A tryptophan on a helical face, flanked by aliphatic side chains and several arginines, is the most distinctive residue of this site on PhoU, the phosphate-specific transport system accessory protein from Pseudomonadota.

Target sequence: MEKSDLSHHILSRYNDDLERVRTNVLQMGGFVEEQLKQAVTALVQGDSRLGEQVARGDQKVNAMEVSIDDDCSRILATRSPAASDLRLIVAVIKTITDLERIGDEAEKIGYIGSRLAAVERPADRYREIKHLGRLVGDMVHEALDAFARLDPEGAVAIAKKDRLVDEEFEAIQRQCITFMMEDPRTIRRALDVLWVARALERIGDHAKNVCEYVVYMVHGKDIRHLSMEDVEKHLQSRSQRQQESLPPAR

Starting sequence of the 65-residue minibinder: GFKEKLEKVKEKAKEENEELYEQMKLISNANLDMYLKNEPEEDEAVEMFIKIFKYMKKEFMKRLQ

Backbone model:
Amino acid sequence: MEKSDLSHHILSRYNDDLERVRTNVLQMGGFVEEQLKQAVTALVQGDSRLGEQVARGDQKVNAMEVSIDDDCSRILATRSPAASDLRLIVAVIKTITDLERIGDEAEKIGYIGSRLAAVERPADRYREIKHLGRLVGDMVHEALDAFARLDPEGAVAIAKKDRLVDEEFEAIQRQCITFMMEDPRTIRRALDVLWVARALERIGDHAKNVCEYVVYMVHGKDIRHLSMEDVEKHLQSRSQRQQESLPPAR
Amino acid sequence: GFKEKLEKVKEKAKEENEELYEQMKLISNANLDMYLKNEPEEDEAVEMFIKIFKYMKKEFMKRLQ
């Protein structure tokens, strides 16, 4: 076996490990997205069984987080990753933390939704929560897509949508307070709606954090204003010099 | 604790406007019931109550103009 064939084989397995970690992050993200969608659906439709099911889903999200964290730790311990791959692993570790927190907030929404299913529904049938839930769900989806594509420009565009989430939350807050002022009998339901809206606003914050990790992955301090192509060329050039001067890092 | 933090907000509401104070008392009772059932964390429940107070104060002041 020639020297170049061995180096290719070793690099291929390392790249497979990194691809598996990215795939697992996206699988965790997809599960969390579905939990959020189901939590909002449960509240809007008054489906107490679905709400309770979502509220119990947190253990699976936690197990996914632990598994991915373990994989990242193993890669760091056994592979000596280059600078850009280290940033990928750091971003993954931070991303799964924020994904787990999104799952936790979806659990809260599911629980509140199951409780609200037992009370009189408002005339608007939680239309504003449905709208905010869709906006936030789209942010989560698009943030994960930007993560998968290593797309920092897309990530910045998505992070800016957090302003829309904040505006919708403020509108819901005002409406709920108006109901409380006009009819004290609505106070408890209005508080539940406020807690759901707050949970959704926090999920938007977490999606924004994921977008920031995409930017960190691609635009480290030394390459902050370079194109993705320029960053890749720069890091490949450094890796080539290092391999020529030293044994392959593994 | 939590009851004391709610009382401080209600005292500020009373200094501002009597109708605002009466509304905040009703909301405080509902918020306390939710806290005692361990639904929100204490800090989150206090933060929400403060946000409600600030918004109601702003809306009450608009209606007085």

Every statement about binding here rests on computed assessments of predicted structures, not on measurement. Each mutant is compared with the template, the best design up to that point. All mutations are in the binder, and residues numbered above 100 belong to the target.

In the starting design, binder helix 2 lies against Met180, Ile187 and Arg188. A loop near Trp195 leads into helix 3, which runs past that tryptophan and Leu194 to Ile177 and Met181.

## Mutant N31L

N31L, in helix 2, gives a far better predicted binder. Asn31 only grazes Leu191, whereas Leu31 packs against both Leu191 and Trp195, and binder Met34 and Glu39 gain contacts with Arg188. Leucine probably suits this nonpolar patch because it covers the surface without burying a polar amide. This mutant becomes the template.

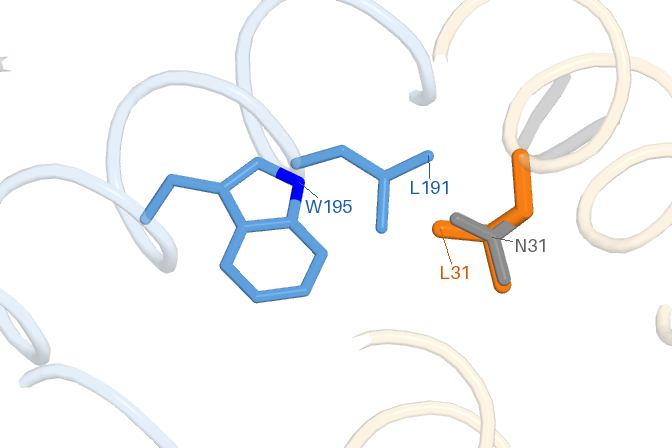
N31L beside target Leu191 and Trp195, with the old side chain in gray, the new one in orange and target residues in blue. The close-ups each come from a single predicted structure, whose polar contacts are dashed; only those that persist from model to model count as bonds in the text.

## Mutant Y55N

With Y55N, in helix 3, the design is a far poorer predicted binder. Tyr55 rests on Arg174 and Ile177, a surface that the short asparagine is unlikely to cover. The mutant cannot be placed reliably on the target, so this explanation is tentative.

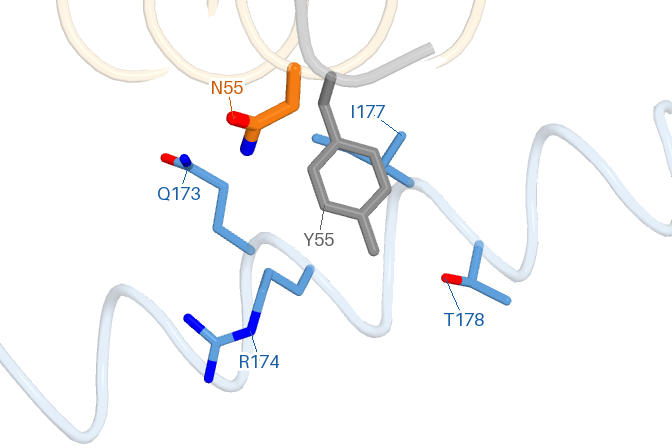
Y55N laid onto the template's pose, with target Gln173, Arg174, Ile177 and Thr178.

## Mutant K51E

The charge reversal K51E leaves predicted binding about the same. Lys51, in helix 3, scarcely reaches Gln173 and Ile177, while Glu51 forms a salt bridge with Arg198. Binder Gln23 and Glu59 lose contacts with Met181, which may offset that pairing. The template keeps Lys51.

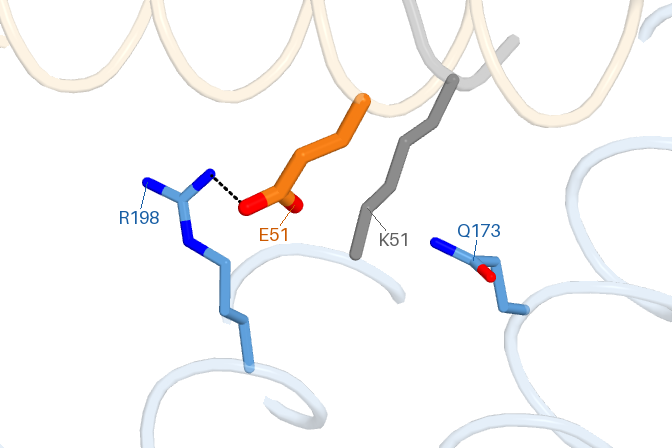
K51E with target Gln173 and Arg198.

## Mutant E47W

E47W yields a comparable predicted binder and is not adopted. This helix 3 position trades a salt bridge with Arg198 for packing against Phe169 and Arg198, while binder Glu44 pairs with Arg198 and Lys51 with Glu170. The gains and losses appear to balance.

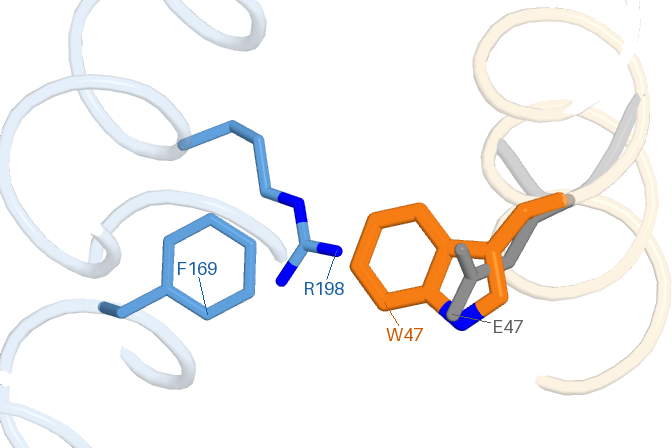
E47W with target Phe169 and Arg198.

## Mutant Y35P

The loop mutant Y35P is a better predicted binder and becomes the template. Tyr35 has no stable partner, whereas Pro35 packs against Tyr111. Nearby, binder Leu36 reaches Trp195, and Ala30 and Asp33 settle on Arg188, although Met34 leaves Arg188 and Leu191. Proline restricts the backbone and may favor a loop shape that fits the site.

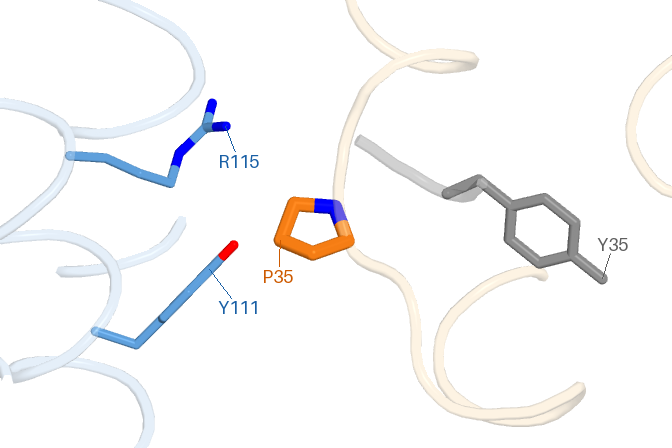
Y35P with target Tyr111 and Arg115, the old binder laid onto the new pose.

## Mutant M48K

M48K makes a far poorer predicted binder. Met48, in helix 3, lies against Leu194 and Trp195, but Lys48 holds no lasting contact. The pose shifts, and binder contacts with Met181, Tyr111 and Glu107 disappear. The likely cause is the cost of placing a charge in the hydrophobic center of the interface.

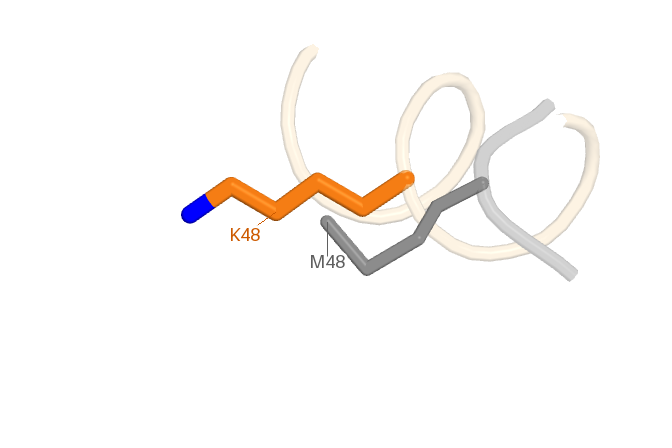
M48K, with the old binder laid onto the new pose.

## Mutant F60I

Predicted binding is essentially unchanged by F60I, late in helix 3. Phe60 packs against Met181, which the smaller isoleucine only brushes, and binder Gln23 loses its hydrogen bond to the Met181 backbone. The aromatic ring seems dispensable, though the template retains it.

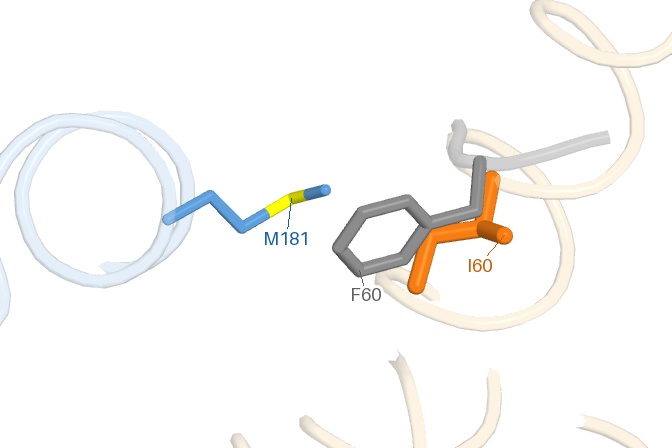
F60I with target Met181.

## Mutant R63F

Near the binder's C-terminus, R63F produces a far poorer predicted binder. Arg63 makes only glancing contact with Met181, and Phe63 has no consistent partner. Elsewhere, binder Pro35 gains packing against Arg115. These contacts do not explain the loss.

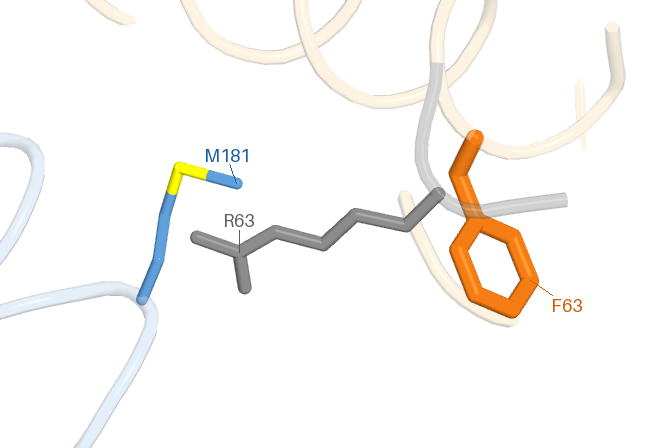
R63F with target Met181.

## Mutant A30I

The helix 2 mutant A30I is a far poorer predicted binder. Ala30 touches Arg188, and Ile30 reaches Ile187 and Leu191 as well, but binder Asp33 loses its packing against Arg188 and Gln23 its hydrogen bond to Met181. The branched side chain may be too bulky to let the helix sit closely, despite its added contacts.

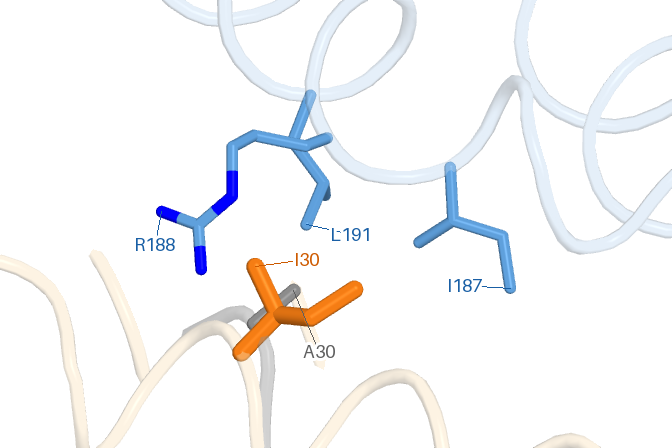
A30I with target Ile187, Arg188 and Leu191.

## Mutant Q23Y/P40E/K51E

Together, Q23Y, P40E and K51E give a better predicted binder, and all three enter the template. In helix 2, Tyr23 preserves the glutamine's packing and backbone hydrogen bond with Met181 and also covers Pro184. In helix 3, Glu40 forms a salt bridge with Arg101 where proline had no regular partner. Glu51, like the lysine before it, merely skims Gln173. The added packing and charge pairing are plausible contributors, as K51E alone was neutral on an earlier template, but neither is tested separately.

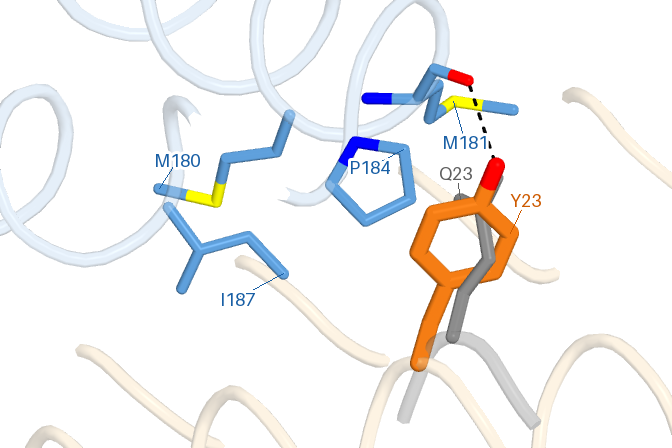
Q23Y with target Met180, Met181, Pro184 and Ile187.

## Mutant D33E

D33E is neither a better nor a poorer predicted binder, and Asp33 stays. Either acid forms a salt bridge from the end of helix 2 to Arg188, although binder Ala30 loses its packing there in the mutant. The flexible arginine presumably accommodates both lengths.

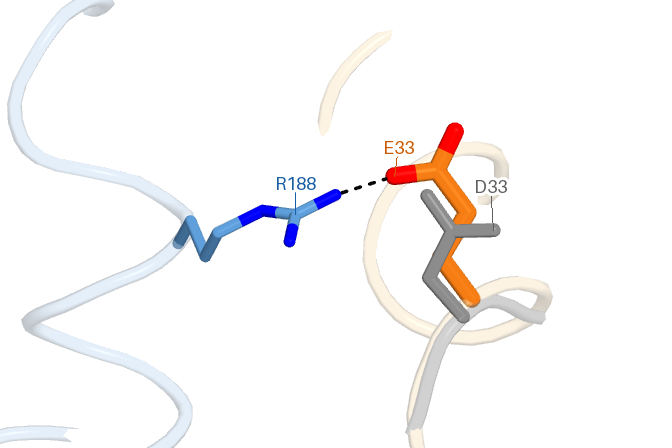
D33E with target Arg188.

## Mutant E47Q

E47Q makes no appreciable difference to predicted binding and is not carried forward. In this template, Glu47 sits at the fringe of Arg198 and Arg202, and Gln47 has no persistent contact. As with E47W, the result suggests that this charge contributes little.

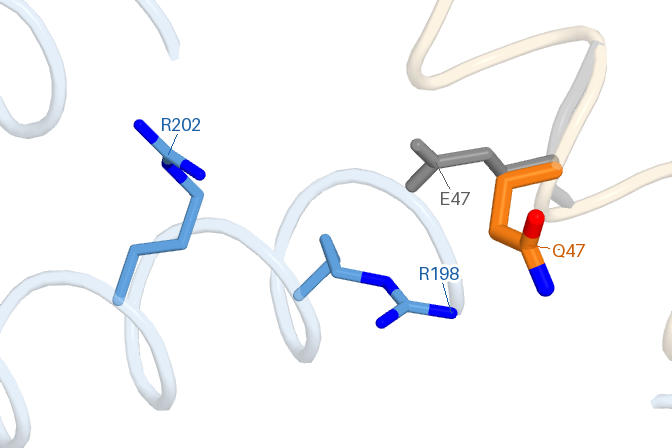
E47Q with target Arg198 and Arg202.

## Mutant I27F/E40D/A45F

Combining I27F, E40D and A45F results in a far poorer predicted binder. Phe27 meets the same Met180, Ile187 and Leu191 as isoleucine, and Phe45, like alanine, touches Trp195. The shorter Asp40 loses the salt bridge to Arg101, while binder Glu41 leaves Trp195 and Glu44 parts from Lys108. Crowding by the two rings or the lost charge pairs could be responsible, but their effects cannot be separated.

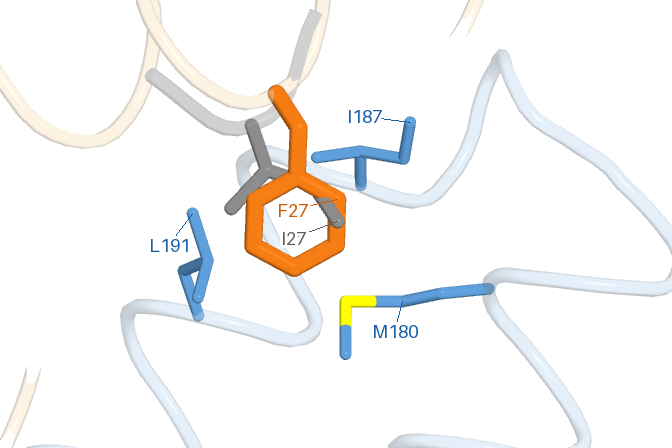
I27F with target Met180, Ile187 and Leu191.

## Mutant A30E/P35N/E51R

A poorer predicted binder comes from A30E, P35N and E51R together. Glu30 adds a salt bridge with Arg188 and contact with Leu191, but Asn35 gives up the proline's packing against Tyr111 and Ile112. Position 51, previously almost free, now pairs with Glu170 while bringing positive charge near Arg198. The lost loop packing and this repulsion may outweigh the new salt bridges, and size at position 30 may also matter.

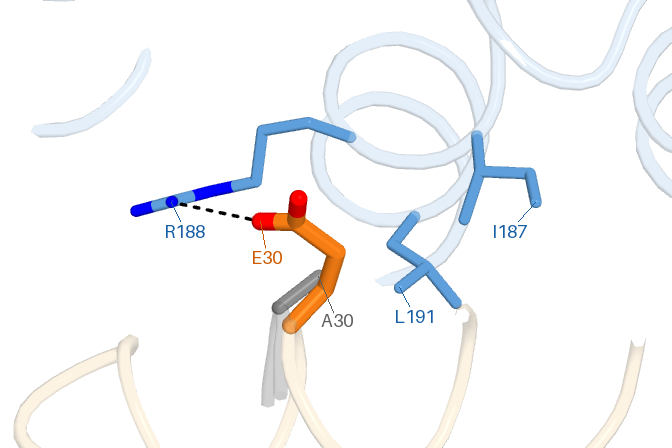
A30E with target Ile187, Arg188 and Leu191.

## Mutant M34I/E44M/I52L

The mutant carrying M34I, E44M and I52L is a far poorer predicted binder. Ile34 maintains the loop's contact with Trp195. Met44 lies against Arg198 and Arg202 but lacks the glutamate's salt bridges to Lys108 and Arg202 and its contact with Trp195. Leu52 keeps Ile177 and Leu194 but loses Met180. Removing an acid from between basic residues is a plausible cause, though no mutation is isolated.

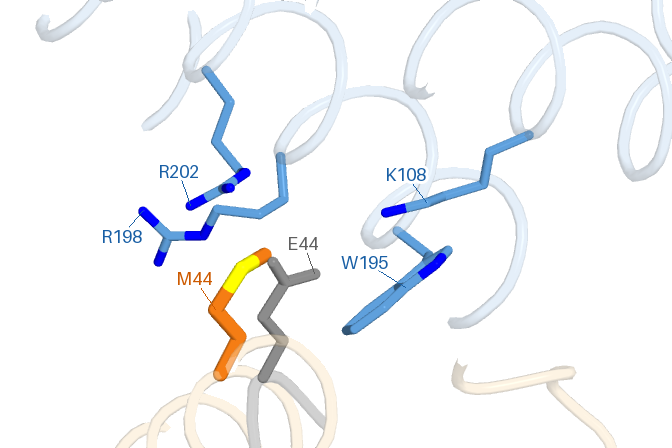
E44M with target Lys108, Trp195, Arg198 and Arg202.

## The best design and the site's preferences

The best design carries Q23Y, N31L, Y35P, P40E and K51E. It is a far better predicted binder than the starting design, and its interface is modelled with confidence.

Final sequence: GFKEKLEKVKEKAKEENEELYEYMKLISNALLDMPLKNEEEEDEAVEMFIEIFKYMKKEFMKRLQ

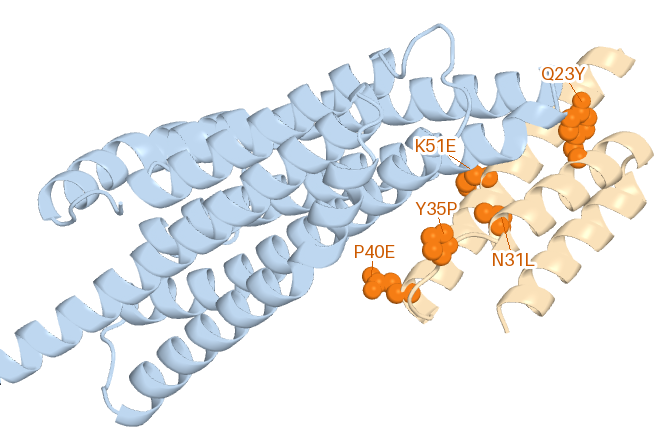
The final complex, with the target in pale blue, the binder in pale orange and side chains that differ from the start as orange spheres.

The predictions favor a binder that covers the target's hydrophobic strip from Ile177 and Met181 to Leu191 and Trp195. Single mutations give the clearest support for leucine at binder position 31, nonpolar methionine at 48, tyrosine at 55 and a loop proline at 35 against Tyr111. Ile27, Ile52 and Met56 complete the modelled core, with Tyr23 extending it to Pro184.

Around that core, the favored design places acids at positions 33, 40 and 44, facing Arg188, Arg101 and the Lys108/Arg202 pair, respectively. Evidence for positions 23, 27, 40, 44 and 52 comes only from combined mutations. Positions 47, 51 and 60 tolerate the single changes tried, so an extra peripheral contact need not improve predicted binding.

The predictions disfavor lysine at 48, a short polar residue at 55 and, for unclear reasons, phenylalanine at 63. They also favor keeping position 30 small and, less certainly, avoiding large rings at 27 and 45, where smaller side chains already meet the target.